# Shaping a minibinder against HypA

A lone aspartate sits in a loop of the binding site on HypA, a nickel metallochaperone for hydrogenase maturation from an unclassified Nostoc. The site also takes in a largely hydrophobic stretch of helix and strands. The binder is an 83-residue minibinder with three helices.

Target sequence: MRLVQMRVGEASDVVPDSLEVAFDVAKKGTIAEDAKLQVENVPVVCYCSNCNIEFHPISELNECPECQQAYCEVRQGNEFELAFLEVS

Starting binder: MKEELEEALEILKAIGKVFPRMFEVKYDALLSAAEKRAKGDDEKLRKEAKKLYKIFAKGFRRAQENWGRQIEELEEEIEELEQ

Here is the predicted structure of the unmutated complex.
Amino acid sequence: MRLVQMRVGEASDVVPDSLEVAFDVAKKGTIAEDAKLQVENVPVVCYCSNCNIEFHPISELNECPECQQAYCEVRQGNEFELAFLEVS
Amino acid sequence: MKEELEEALEILKAIGKVFPRMFEVKYDALLSAAEKRAKGDDEKLRKEAKKLYKIFAKGFRRAQENWGRQIEELEEEIEELEQ
């Protein structure tokens, strides 16, 4: 294994450094010891049905910047997924 | 090639153990935000916390299910190589 690419959403509370530490620990002493981890941070995108707009929220309440409606739908930013795996 | 995929599978499983901690930390933050919005009203606090929990838990569950599916797909690929 040479490369792991992941997509990790900013709405998760995963600190990228913590993920890299877990990766380094898990690969130590294996045939994948020289493997690299690449983490793409995926920004939070919300949708307001009242205004029919997408926006980047500035708080955990996901308030629409136009009408201040709270708890708008999260359309992007919860990812924790393997995007690409290169084994040789 | 199978050996490399098996090592990849174990490394990916180890990374996935981050999920339970992610949920705990995020829920604490959501509860704190709900407390501010409730202004000391216990019933309002419960209502606000329930709304924030639904938003976060839905996304977290979807991500957790997707990661599990990707792990299963890799396990299936490894099993096919055992032929």

All structures and outcomes here are computed from models of the interface, and none is measured. Each mutant is built on and compared with the baseline, the best design so far. Swaps carry forward only when their mutant becomes the baseline. Residues belong to the binder unless marked as the target's.

## Helix 1 and the aspartate loop

What happens with E4D, L5A, I11V and K26R? E4 touches target I31 and V87, L5 target V87, I11 target M1, F23, A26 and K27, and K26 the target aspartate, D13.

Result: Predicted binding is far weaker, and the model cannot place the binder reliably. Trimming several helix 1 side chains probably removes needed packing, though no single swap can be blamed.

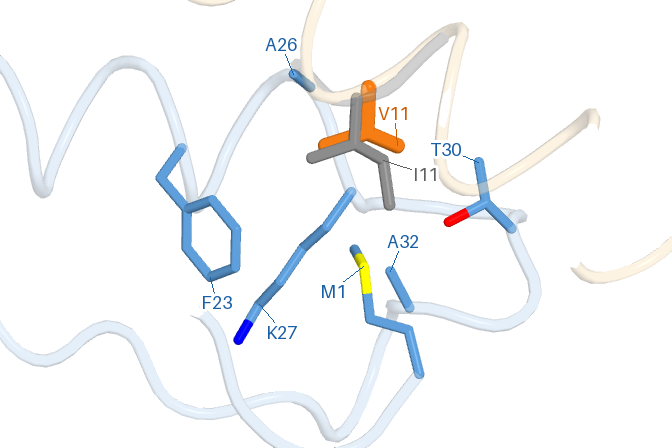
I11V near target F23, A26 and K27, with the old side chain gray, the new one orange and target residues blue. Here and below, any dashes link polar atoms that lie close in one sampled model; only those that persist from model to model count as bonds in the text.

How do I11A and F19W fare? I11 rests against target M1, F23, A26 and K27, and F19 against target F80.

Result: Predicted affinity is lower. A11 reaches only target F23, W19 finds no new partner, and I15 loses target L19. Alanine seems too short to fill the space isoleucine leaves.

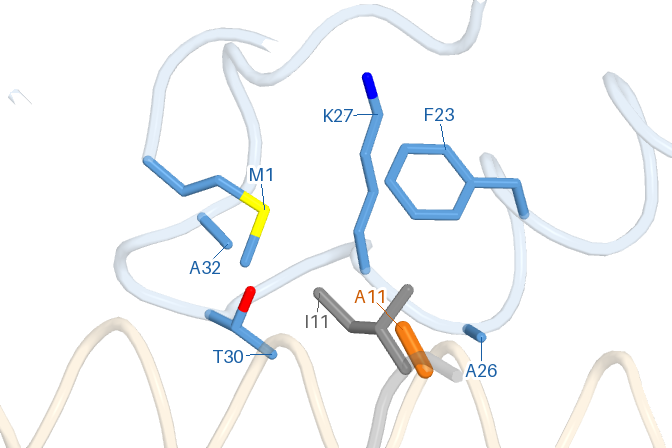
I11A beside target M1, F23, A26 and K27.

What about F19H, F23H, F56R and G59R? F19 meets target F80, F23 has no stable partner, and F56 and G59 graze target A11 and N78, respectively.

Result: The swaps are predicted to boost binding, and this mutant becomes the baseline. H19 hydrogen-bonds to the target S12 backbone and touches target V14 and F80. Target D13 gains a hydrogen bond from H23 and a salt bridge from R56, while R59 lies against target V74 and N78. Polar partners likely suit this loop because, unlike phenylalanine, they can bond to its oxygens.

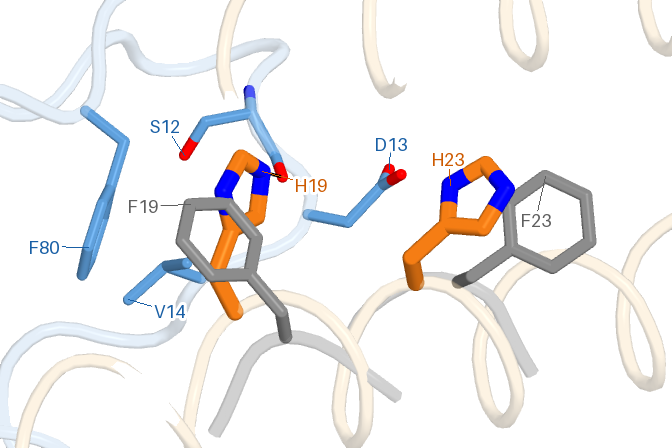
F19H and F23H with target S12, D13, V14 and F80.

What follows from H19F, K26R and R59Q? H19 bonds to target S12, K26 touches target D13 and pairs with target E60, and R59 meets target V74 and N78.

Result: Predicted affinity is essentially unchanged, and the baseline stays. F19 touches only target F80, H23 loses its hydrogen bond, and Q59 keeps arginine's contacts. R26 bonds to the target A11 backbone and forms a salt bridge with target D13, which may offset the losses.

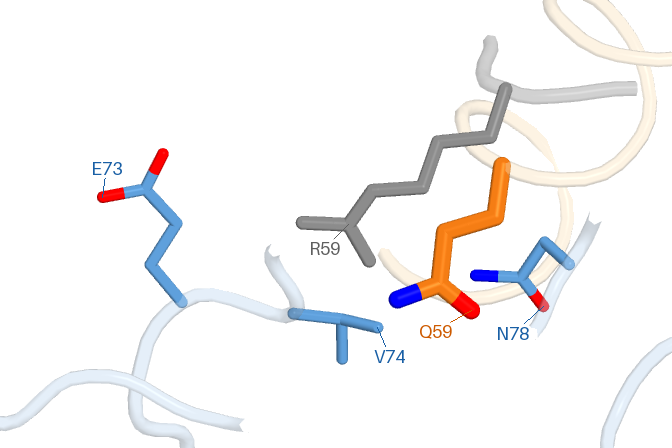
R59Q beside target V74 and N78.

## The hydrophobic face and its borders

Where do I11R, A14R and R56P lead? I11 sits against the target helix around F23, A14 brushes target A26, and R56 pairs with target D13.

Result: This mutant is far inferior by the score, with no dependable docked structure. Arginine may crowd a nonpolar surface, while proline removes a salt bridge and could distort helix 3.

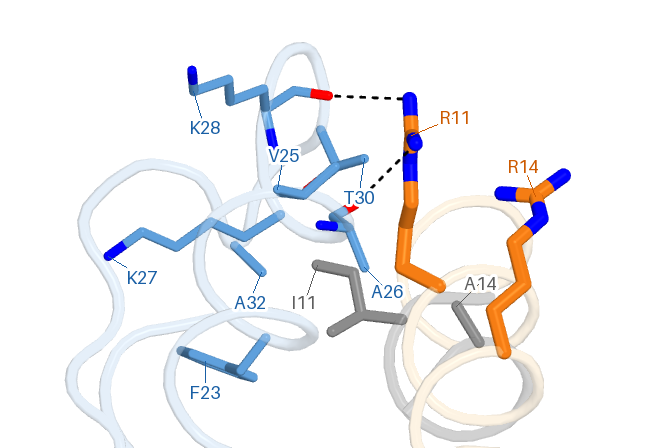
I11R and A14R near target F23, A26 and K27.

How does the interface take L5Y, M22H and A63Y? L5 touches target V87, M22 meets target D13 and V14, and A63 skims target N78 and F80.

Result: Predicted affinity is much lower. Y5 keeps target V87, H22 touches target D13 and V15, and Y63 reaches target N78 and E79. However, H19 loses its backbone bond and E3 leaves target I31, so the new rings may shift the binder's seating.

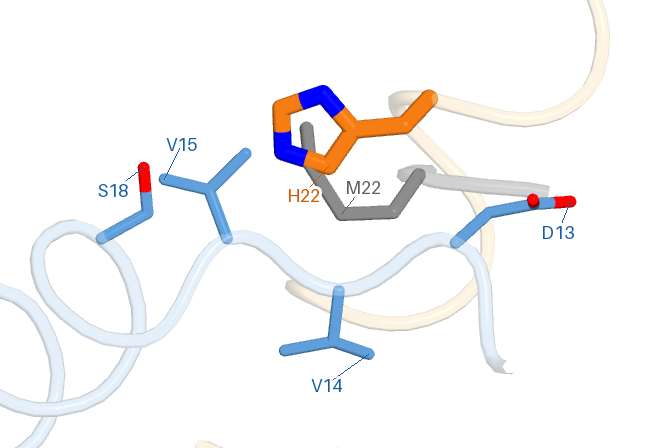
M22H with target D13, V14, V15 and S18.

What do L12D, I15L and L45M do? L12 contacts target L82, I15 nestles among target L19, A22 and F23, and L45 has no lasting target contact.

Result: They are expected to hurt badly, and the binder's position becomes uncertain. Burying aspartate's charge against a leucine is a plausible cause, though the other swaps may contribute.

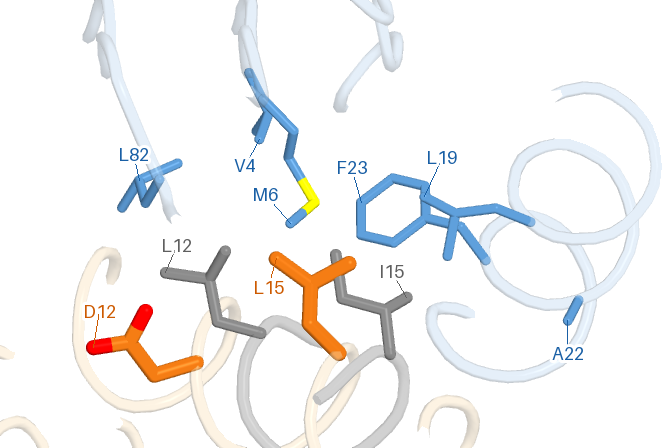
I15L and L12D among target L19, A22, F23 and L82.

What comes of L5Y with E7F? L5 leans on target V87, and E7 on target T30 and I31.

Result: Predicted binding is much weaker, and no trustworthy complex emerges. Aromatic rings may be too bulky for this end of helix 1.

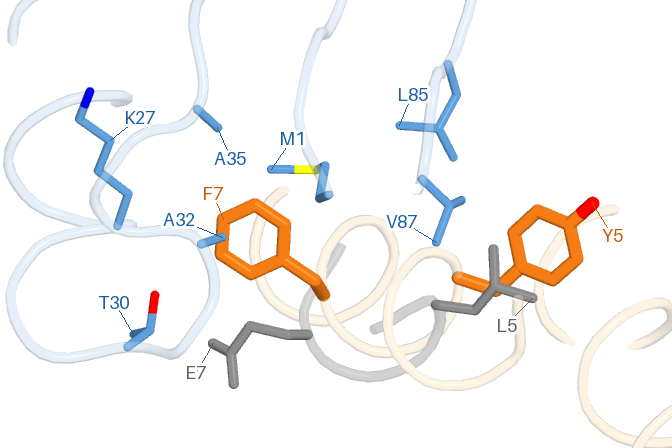
E7F and L5Y, laid onto the earlier design's pose, near target M1, T30 and V87.

How about I15K and R59H? I15 faces target L19, A22 and F23, while R59 lies along target V74 and N78.

Result: The pair is predicted to diminish binding sharply, leaving the docking unresolved. Lysine would bring a charge into a hydrophobic patch, which seems the likelier cause.

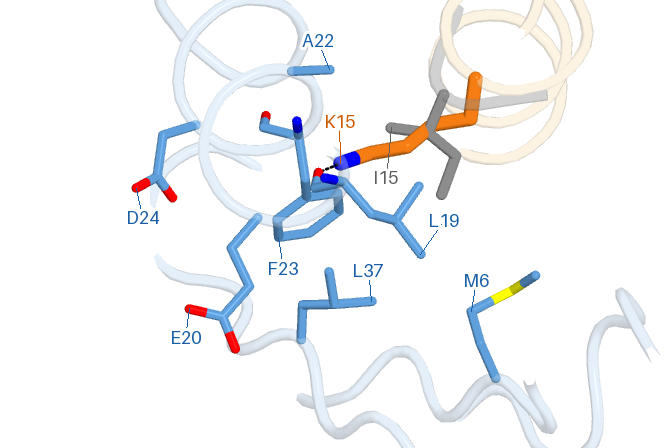
I15K facing target M6, L19, A22 and F23.

## The strands and neighboring patches

What changes with E48H and W67F? E48 grazes target Y71, and W67 covers target M6, F80, E81 and L82.

Result: Predicted affinity is higher, and both swaps join the baseline. H48 hydrogen-bonds to target Y71, F67 retains target M6 and F80, and I15 now reaches target M6 too. The new bond, a closer fit around the smaller ring, or both could explain the gain.

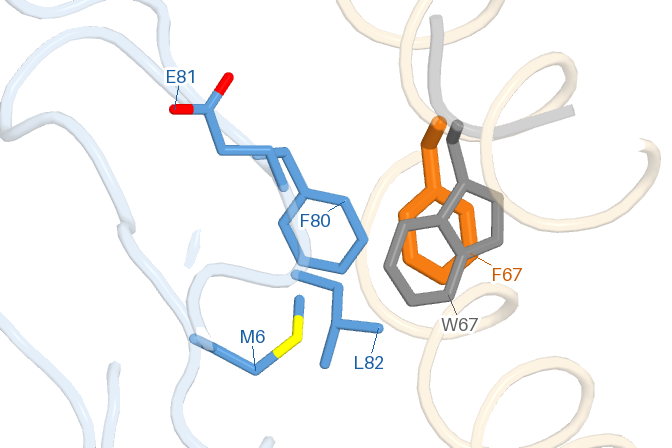
W67F against target M6, F80, E81 and L82.

What is the effect of L5E and I15V? L5 meets target V87, and I15 contacts target M6, L19, A22 and F23.

Result: Far weaker binding is predicted, without a reliable arrangement of the chains. One hydrophobic contact becomes charged and another gets shorter, and either might loosen helix 1.

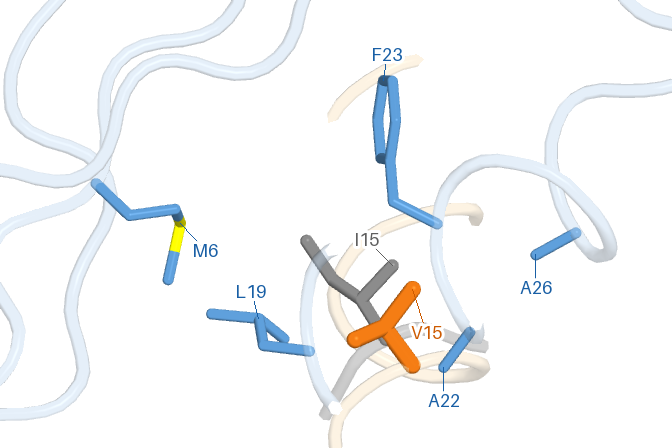
I15V among target M6, L19, A22 and F23.

## The rim of the interface

How do E3N, E4Q and A63V compare? E3 brushes target I31, E4 rests on target I31 and V87, and A63 lightly touches target N78 and F80.

Result: The mutant is inferior by the score. Q4 bonds to the target M1 backbone but leaves target V87, and V63 settles against target F80. M22 loses target V14 and V15, and H23 its bond to target D13, which may outweigh the gains.

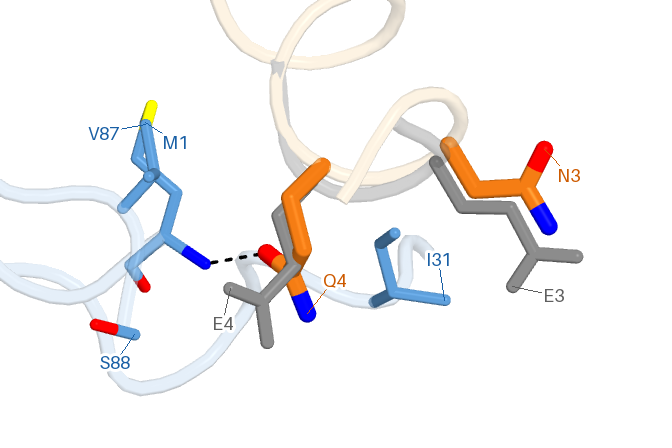
E4Q and E3N near target M1, I31 and V87.

What happens with E3N, E4S, L12F and R37K? E3 skims target I31, E4 touches target I31 and V87, and L12 meets target L82. R37 lies on target L61 and forms a salt bridge with target E63.

Result: Predicted affinity is far lower. N3 and S4 lack target I31, F12 keeps target L82, and K37 loses the salt bridge. L5, A8 and I11 also shed contacts, suggesting that the larger F12 may displace helix 1.

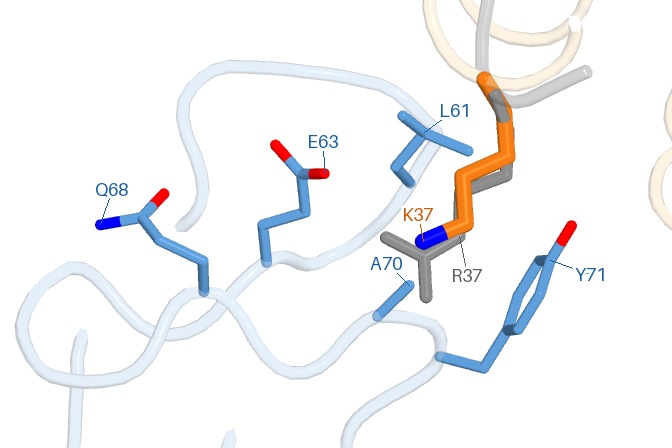
R37K beside target L61 and E63.

What about E7A, M22Q and I71L? E7 touches target T30 and I31, M22 meets target D13, V14 and V15, and I71 has no regular target partner.

Result: Predicted binding is stronger, making this mutant the baseline. A7 keeps target I31, and L71 remains without a partner. Q22 touches target V14 and V15 and hydrogen-bonds to target S18 and the target V15 backbone. Its amide plausibly contributes, although the swap is never tested alone.

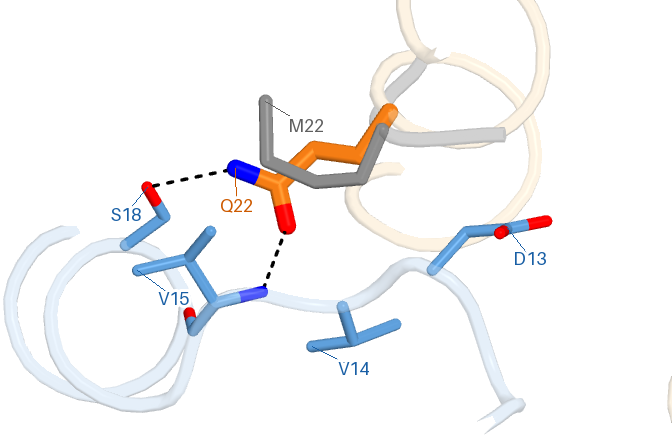
M22Q with target V14, V15 and S18.

Where do H19F, Y27T, A29E and A33V lead? H19 bonds to target S12 and touches target V14 and F80. Y27 has no stable target contact, A29 grazes target E60, and A33 meets target L61.

Result: The set is expected to hurt. F19 preserves the packing but cannot make the hydrogen bond, V33 keeps target L61, and T27 and E29 find no steady partner. The lost bond may matter more without the R26 that accompanied H19F earlier, and E29 could repel target E60.

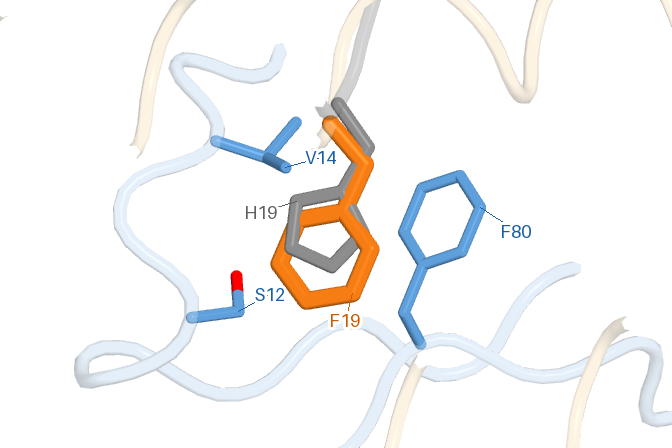
H19F beside target S12, V14 and F80.

What do E4M, A29N, R37V and N66K bring? E4 bonds to the backbone of target M1 and S88, A29 brushes target E60, R37 pairs with target E63, and N66 hydrogen-bonds to target E81.

Result: Lower affinity is predicted. M4 lies against target M1, I31, A32 and V87, N29 changes little, and K66 forms a salt bridge with target E81. These contacts apparently do not repay the loss of E4's hydrogen bonds and R37's salt bridge.

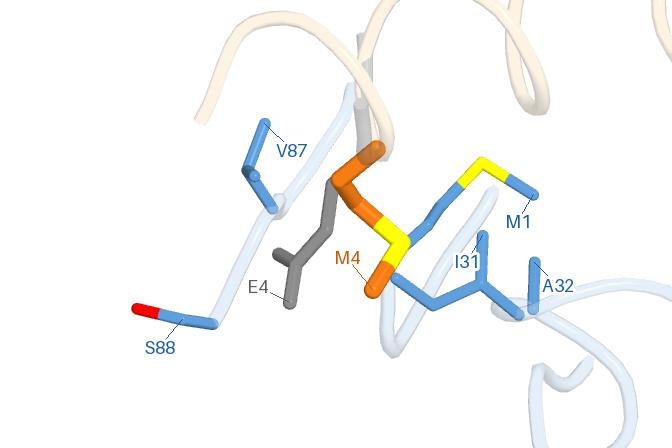
E4M among target M1, I31, V87 and S88.

How do I11L, Q22E and I55V fare? I11 touches target F23, A26 and K27, Q22 bonds to target V15 and S18, and I55 rests on target Y71.

Result: The swaps are predicted to diminish binding. L11 keeps its neighbors and adds target M1, but E22 and V55 disengage, and H19 and H23 lose their hydrogen bonds. Glutamate lacks glutamine's donor group and may be repelled by target D13.

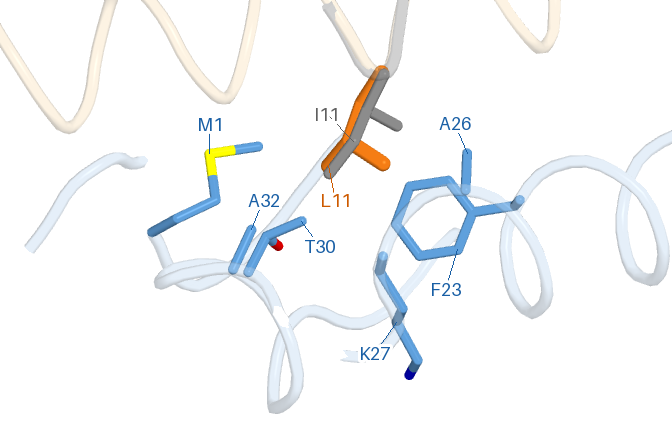
I11L against target M1, F23, A26 and K27.

## The whole interface

The best design is the E7A, M22Q and I71L mutant, which also inherits F19H, F23H, E48H, F56R, G59R and W67F. It is far superior to the start by the score, and its interface is predicted with confidence.

Final binder: MKEELEAALEILKAIGKVHPRQHEVKYDALLSAAEKRAKGDDEKLRKHAKKLYKIRAKRFRRAQENFGRQLEELEEEIEELEQ

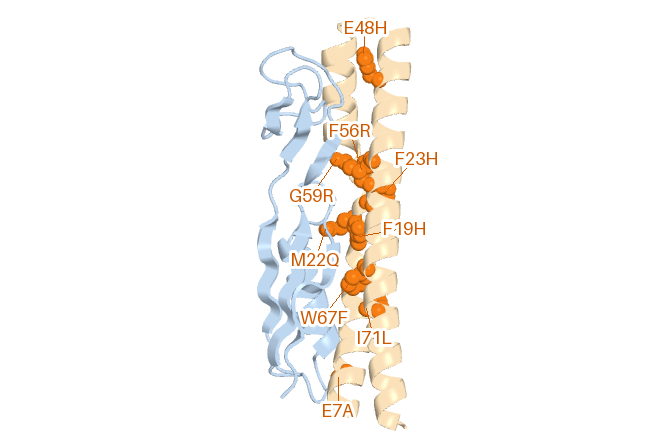
The final complex, with the target pale blue, the binder pale orange and side chains that differ from the start as orange spheres.

The predictions favor a closely fitted hydrophobic core: L5 on target V87, I11 and I15 around target F23, L12 on target L82, and F67 over target M6 and F80. Because swaps always come in groups, each position's preference remains an inference.

Around the target's aspartate loop, they favor polar partners: H23 and R56 for target D13, H19 for the target S12 backbone, and a neutral amide at position 22 for target V15 and S18. At the rim, they favor keeping E4's bonds to the target backbone, R37's salt bridge with target E63, and H48 and I55 against target Y71.

They disfavor charges or shorter side chains at positions 5, 11, 12 and 15, aromatic bulk at 5, 7 and 12, glutamate at 22, and proline within helix 3.